# Mutating a nanobody against a Spo0A domain protein

The target was a bacterial sporulation initiation factor Spo0A C-terminal domain-containing protein.

Target sequence: MLGLKKRDIKRALKYGAKAGGSSYADVRADIESMIDKAMNNTDPEVQANYKRYFGNKRPTPEEYIYTITKKIKF

Starting nanobody, numbered sequentially: EVQLVESGGGLVQPGRSLTLSCAASGFRVFLFPVGWYRQAPGKQRELVAAIRFEDEDYADSVKGRFTISRDNAKNSIYLQMNSLRPEDTALYYCAAYILEFGKLSDYWGQGTQVTVSS

Predicted structure:
């Protein structure tokens, strides 16, 4: 099973927002909040994982969701 | 608070169909991987079907018989189970893999029993 491609994530987020009755901007804002919470979390495990995936950079909402969910195995 | 609530289980004869439902709250189901697991007595819990954005994944034993779907407006996922066999008898769990404060956590419902027997 091939995973979701990076360029498709924006389309998927837009579709999910519309189908769920939310604007894309609202969904992006929710993800920005998730990124802020990850960056501000003092737990060493959280910080180590963040650095492994993103280094010292802040991802876009689309990059964050793509990176995290693509790496998860059920 | 994240919650997952399964429903739709029951006792059915082989060859019949059931639809399981999972109502989610506390997160948007389309943002995270969500799916169905099952556990029969004396066996390990196994993945049945999962949906991640537009990607669906199925255990080999259920391909062609089971279909996962998502309703973003109702914030719910479903498992349509056709051509049920006695081997499908199990406790079926809805599960989600969610980010909280930068940490991945898995959430599980309490399960809904499916029994396929004559």
């Amino acid at each position: 099973m091939l995973g979701l491609k990076k360029r498709d994530i924006k389309r998927a987020l837009k579709y999910g927002a519309k189908a769920g009755g939310s604007s894309y901007a609202d969904v992006r804002a929710d993800i920005e909040s998730m990124i802020d919470k990850a960056m501000n979390n003092t737990d060493p495990e959280v910080q180590a994982n963040y650095k492994r995936y993103f280094g010292n950079k802040r991802p876009t909402p689309e990059e964050y969701i793509y990176t995290i969910t693509k790496k998860i195995k059920f | 608070e994240v919650q997952l609530v399964e429903s739709g289980g029951g006792l059915v004869q082989p060859g019949r169909s059931l639809t399981l439902s999972c109502a989610a709250s506390g997160f948007r189901v389309f943002l995270f991987p969500v799916g169905w697991y099952r556990q029969a007595p004396g066996k390990q819990r196994e993945l049945v079907a999962a949906i991640r954005f537009e990607d669906e994944d199925y255990a080999d034993s259920v391909k062609g018989r089971f279909t996962i779907s998502r309703d973003n407006a109702k914030n719910s996922i479903y498992l349509q189970m056709n051509s049920l066999r006695p081997e499908d008898t199990a406790l079926y769990y809805c599960a989600a893999y969610i980010l909280e404060f930068g940490k991945l956590s898995d959430y599980w419902g309490q399960g809904t029993q499916v029994t396929v027997s004559s």

All structures and binding effects here came from calculation rather than experiment.

## Trial 1: L31Y+P33L+Y97H

L31Y+P33L+Y97H greatly reduced predicted binding relative to the starting design, which remained the parent sequence. Binder L31 had only grazed a hydrophobic patch around target I31 and M34. Binder P33 had rested on target T69, I72 and F74, and binder Y97 on target I72. The mutant could not be placed reliably, so no single mutation could be blamed.

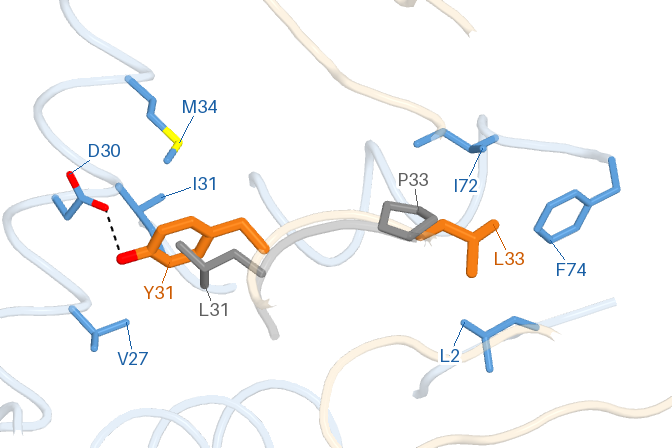
L31Y+P33L near target D30, I31, M34, I72 and F74, with old side chains gray, new ones orange and target residues blue. Each close-up shows one of several predicted models, with close polar atoms joined by dashes; only those that persist from model to model count as bonds in the text.

## Trial 2: R28L+P33T

R28L+P33T was strongly disfavored by the calculation and was discarded. In the binder's CDR1, R28 had formed a salt bridge with target D30 and a hydrogen bond with target S22, neither of which a leucine side chain can make. Threonine also replaced the rigid proline beside target I72 and F74. Either change may have mattered, but no dependable complex emerged.

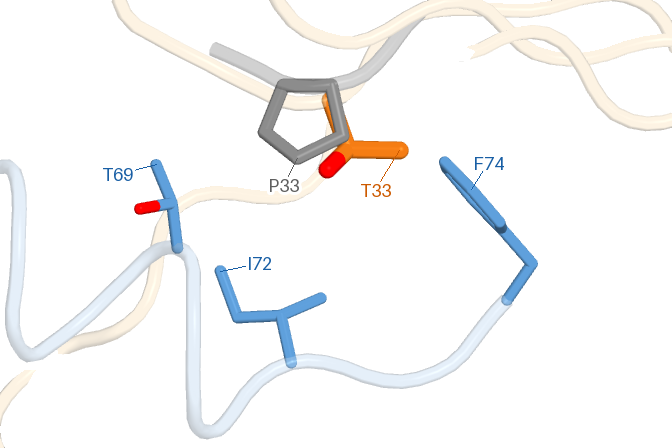
P33T beside target T69, I72 and F74.

## Trial 3: E54W

Predicted binding was weaker with E54W, which was not kept. This CDR2 position traded a salt bridge with target R11 for nonpolar contact with target I9, and binder F30 lost touch with target A17. An acid probably suited this basic stretch of the target better than a bulky ring.

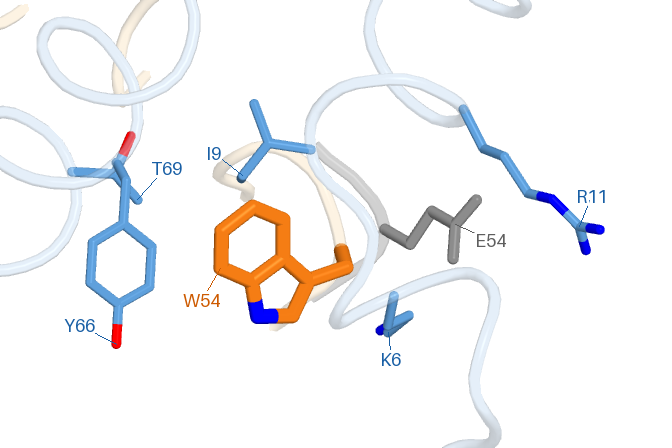
E54W among target K6, I9 and R11.

## Trial 4: A50F+D55H

The CDR2 pair A50F+D55H was inferior by the score and was dropped. Binder F50 reached only target F74, as alanine already had. Binder D55 had hydrogen-bonded to the backbone of target L4, whereas histidine merely brushed target M1. Binder R52 also lost its bond to the backbone of target I72. These losses may explain the result, although neither mutation was tested alone.

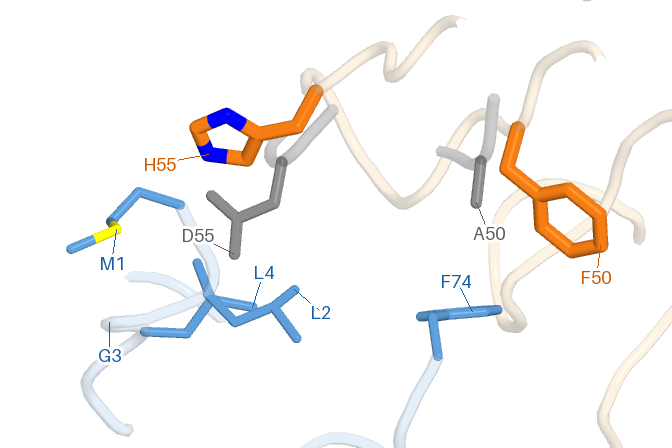
A50F+D55H with target M1, L4 and F74.

## Trial 5: F30M

F30M improved predicted binding and entered the parent sequence. The CDR1 methionine kept the ring's contacts with target L13, G16 and A17, though not with V27 in this model. Meanwhile binder R28 settled against target V27, and binder L31 against target I31. A slimmer, flexible side chain may have let the loop sit closer to these helices.

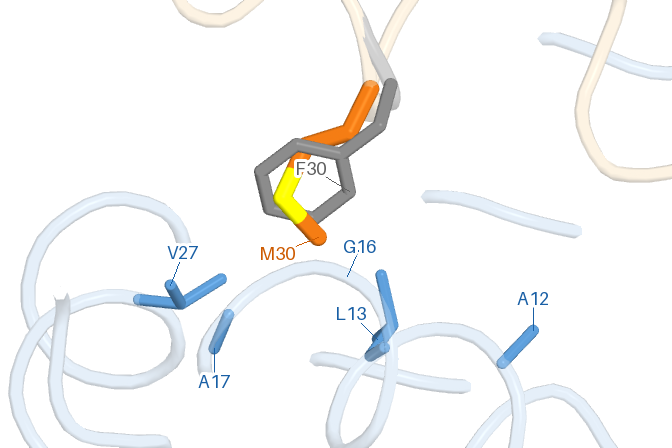
F30M against target L13, G16, A17 and V27.

## Trial 6: D57K+Y97H+L99M

The calculation favored D57K+Y97H+L99M, and all three mutations were carried forward with F30M. In the binder's CDR2, D57 had lacked a stable partner, while K57 hydrogen-bonded to the backbone of target F74. A positive side chain plausibly suited this end of the target chain better than an acid.

In CDR3, H97 kept target I72 but gave up F74, and M99 kept target I68 but gave up Y64. Elsewhere, binder N72 gained a hydrogen bond to the backbone of target G16. The contribution of each mutation remained unresolved.

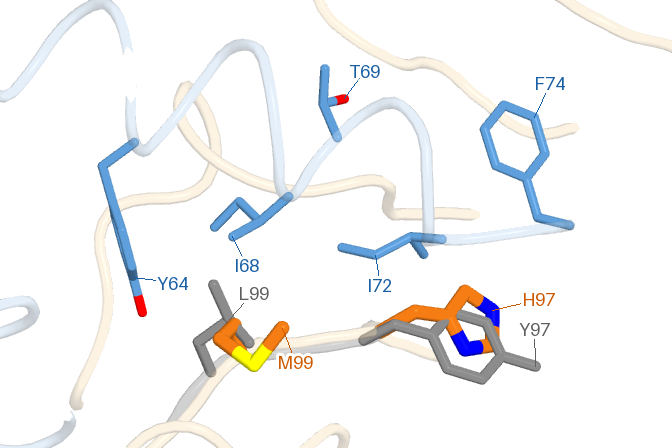
Y97H+L99M near target Y64, I68, I72 and F74.

## Trial 7: M30L+P33I+F101E

M30L+P33I+F101E was expected to hurt binding, so the parent sequence stayed. Binder L30 missed target A17 and V27, both of which methionine reached in the parent model. Binder I33 and E101 retained their predecessors' partners, but binder R52 lost its hydrogen bonds to the backbone of target T69 and I72. Poorer seating of CDR1 and CDR2 may have outweighed a new salt bridge from binder K103 to target D43.

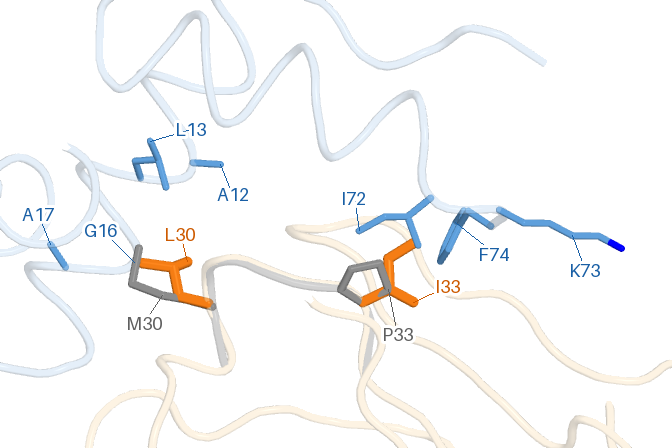
M30L+P33I with target L13, G16, A17, I72 and F74.

## Trial 8: G102K

G102K made predicted binding much weaker and was rejected. The CDR3 glycine had lain loosely near target A38, V46 and Y64. Lysine met target D43, E45 and V46, with a salt bridge to D43 and a backbone hydrogen bond to target N49. However, binder F53 lost target I65, and binder F101 lost its bond to target N41. The contacts did not clearly explain so large a penalty.

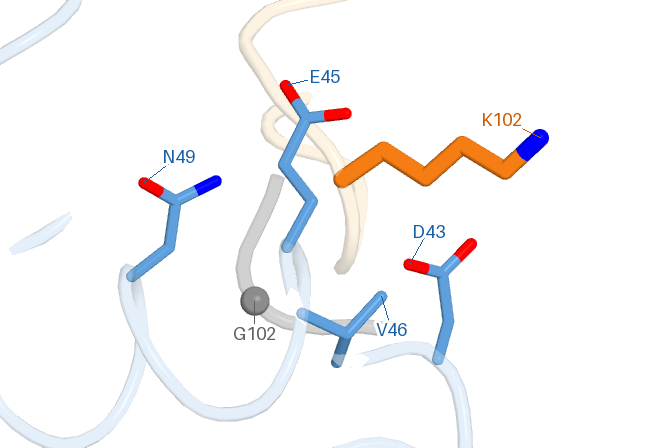
G102K near target D43, E45, V46 and N49, with the old binder superimposed on the new pose.

## Trial 9: F101L

Predicted binding was essentially unchanged by F101L, and the parent sequence was retained. Leucine still lay against target K37 and also reached V46, but the backbone hydrogen bond to target N41 disappeared. An aromatic ring seemed dispensable at this CDR3 position.

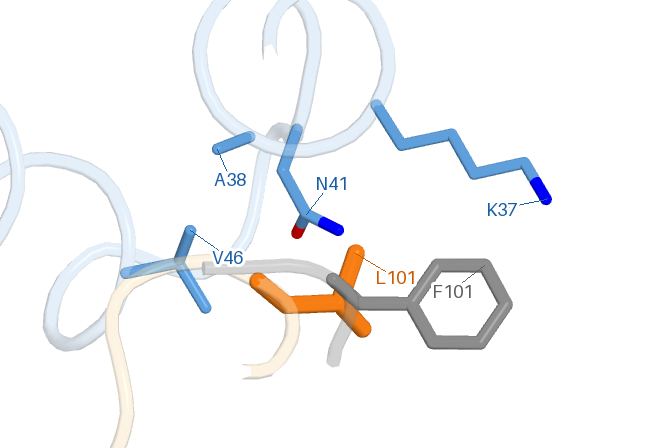
F101L beside target K37, N41 and V46.

## Trial 10: K103I

K103I reduced predicted binding and was set aside. The CDR3 lysine had leaned on target V46, whereas isoleucine only skimmed V46 and N49. Binder F101 also lost its bond to target N41. Lysine's reach, and its charge near the acidic target D43 and E45, probably made it the better match.

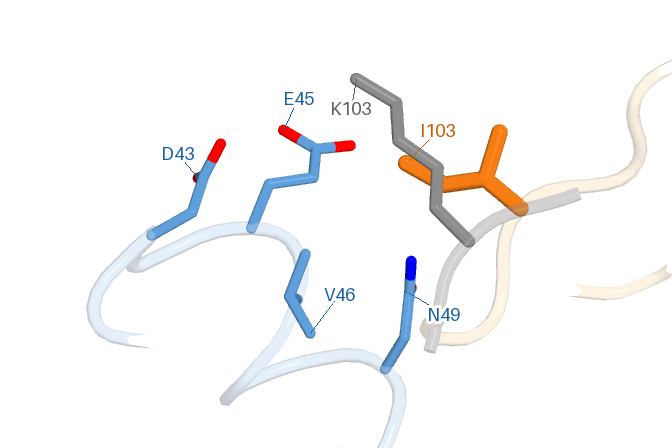
K103I near target D43, E45, V46 and N49.

## Trial 11: F101Q

F101Q left predicted binding about the same and was not adopted. Glutamine preserved both the contact with target K37 and the backbone hydrogen bond to target N41. Together with F101L, this suggested a position tolerant of both polar and nonpolar side chains.

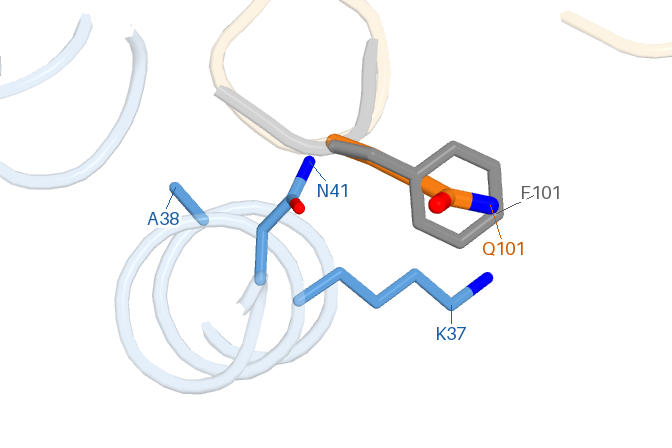
F101Q beside target K37, A38 and N41.

## Trial 12: R28H

R28H was far inferior by the score and went no further. Arginine had engaged target S22, V27 and D30, while the mutant yielded no trustworthy binding geometry. Histidine, shorter and mostly neutral, presumably could not replace the salt bridge to D30.

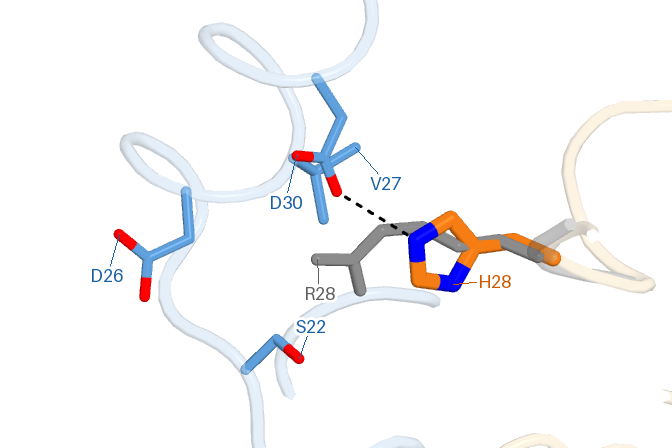
R28H with target S22, V27 and D30.

## Trial 13: R52Q+D55R

The calculation disfavored R52Q+D55R, leaving the parent sequence in place. In CDR2, Q52 still touched target F74 but lacked arginine's hydrogen bonds to the backbone of target T69 and I72. Binder R55 found no lasting partner, where aspartate had contacted target L2. Either loss could have contributed.

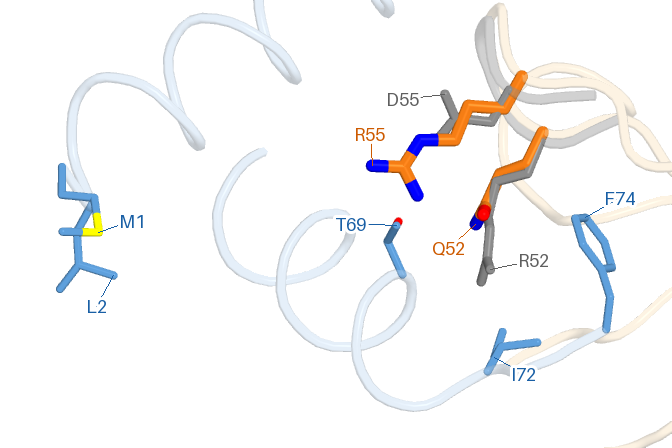
R52Q+D55R near target L2, T69, I72 and F74.

## Trial 14: R28Q

With R28Q, predicted binding was sharply reduced, so arginine stayed. Glutamine hydrogen-bonded to target D30, but the salt bridge and the contacts with target S22 and V27 were gone. Like R28H, this implied that the parent sequence relied on a long, positively charged side chain here.

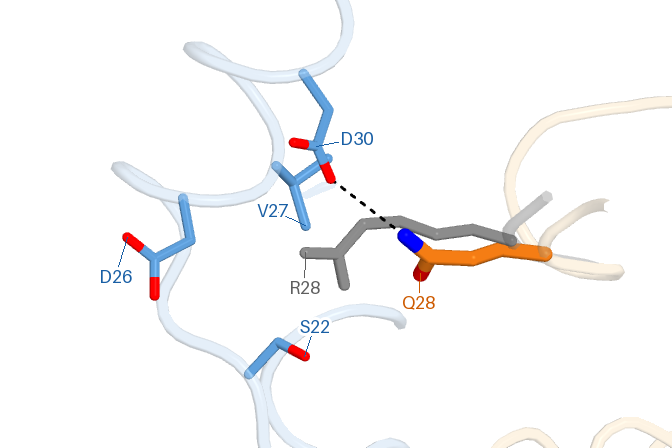
R28Q with target S22, V27 and D30.

## Trial 15: L31Y+G102L

Predicted binding was stronger with L31Y+G102L, and both mutations joined the parent sequence. Binder L31 had contacted only target I31. Tyrosine spread across target L13, V27, I31, M34 and I65 and hydrogen-bonded to target D30, matching a hydrophobic patch with a polar rim. In CDR3, L102 nestled among target A38, N49, Y50, Y53, F54 and Y64, with a backbone hydrogen bond to N49. Leucine apparently suited this aromatic pocket, which glycine had left unfilled and lysine had bypassed.

The gain came even though binder R28 lost its contacts, and it could not be assigned to either mutation alone. Since L31Y and Y97H were now both accepted, P33L became the likeliest cause of the trial 1 result, although the surrounding sequence differed.

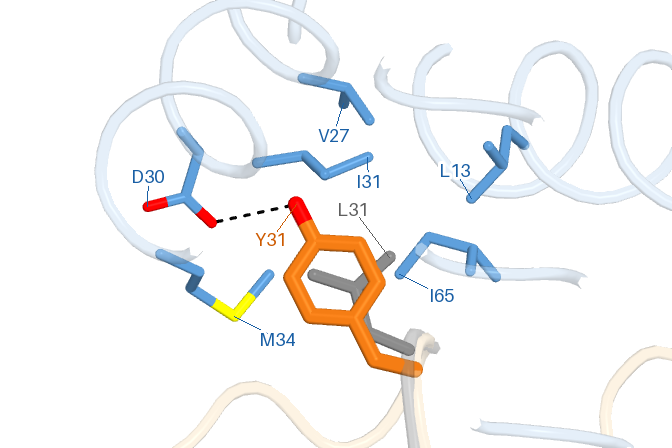
L31Y among target L13, V27, D30, I31, M34 and I65.

## Trial 16: Y31H+E54I

Y31H+E54I was expected to hurt binding severely and was discarded. No reliable complex was obtained. The smaller, more polar histidine may have matched the patch around target I31 and M34 poorly. However, binder E54, which had lain against target Y15, changed too, so the cause stayed uncertain.

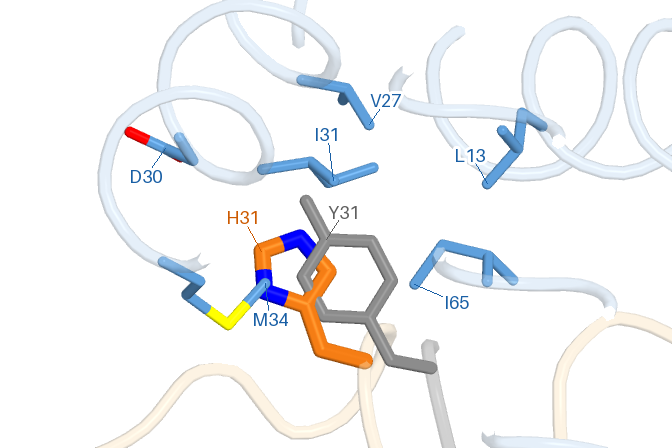
Y31H among target L13, V27, D30, I31, M34 and I65.

## Final design

The best design carried F30M+L31Y+D57K+Y97H+L99M+G102L. Its predicted binding was far stronger than that of the starting design, and its interface was modelled with confidence.

Final sequence: EVQLVESGGGLVQPGRSLTLSCAASGFRVMYFPVGWYRQAPGKQRELVAAIRFEDEKYADSVKGRFTISRDNAKNSIYLQMNSLRPEDTALYYCAAHIMEFLKLSDYWGQGTQVTVSS

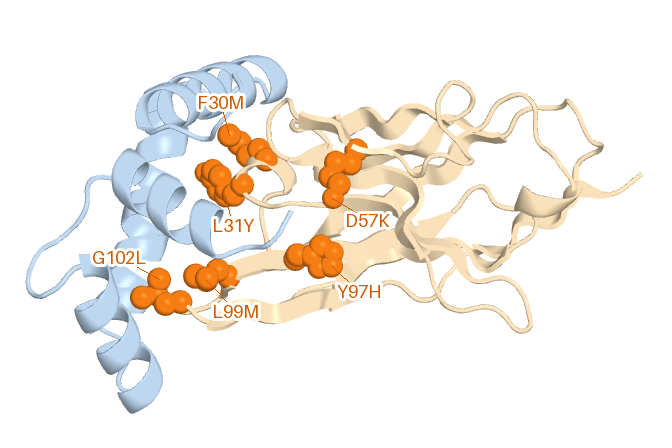
The final complex, with the target pale blue, the binder pale orange and side chains that differ from the start as orange spheres.

## What this target wanted from a binder

The predictions favored hydrophobic coverage of the target's helices. In the binder's CDR1, that meant a flexible methionine at 30 against target L13 and G16, and a tyrosine at 31 reaching target D30. In CDR3, it meant a leucine at 102, introduced along with that tyrosine, in the pocket lined by target Y50, Y53, F54 and Y64. Binder F32, P33, M99 and L104 covered the surface around target I68 and I72, while binder F53 met target I9, A12 and T69.

Around this core, the calculation favored designs with long basic side chains: binder K103 by target D43 and E45, and binder R52 and K57 by target F74. Binder position 101 was permissive, accepting phenylalanine, leucine or glutamine.

The predictions argued against lysine at binder position 102, isoleucine at 103 and tryptophan at 54. Replacing binder R28 was also costly, although this was tested only before its contacts disappeared. Every change to binder P33 or D55 was disfavored, but always alongside other mutations, so the evidence for keeping those residues was less direct.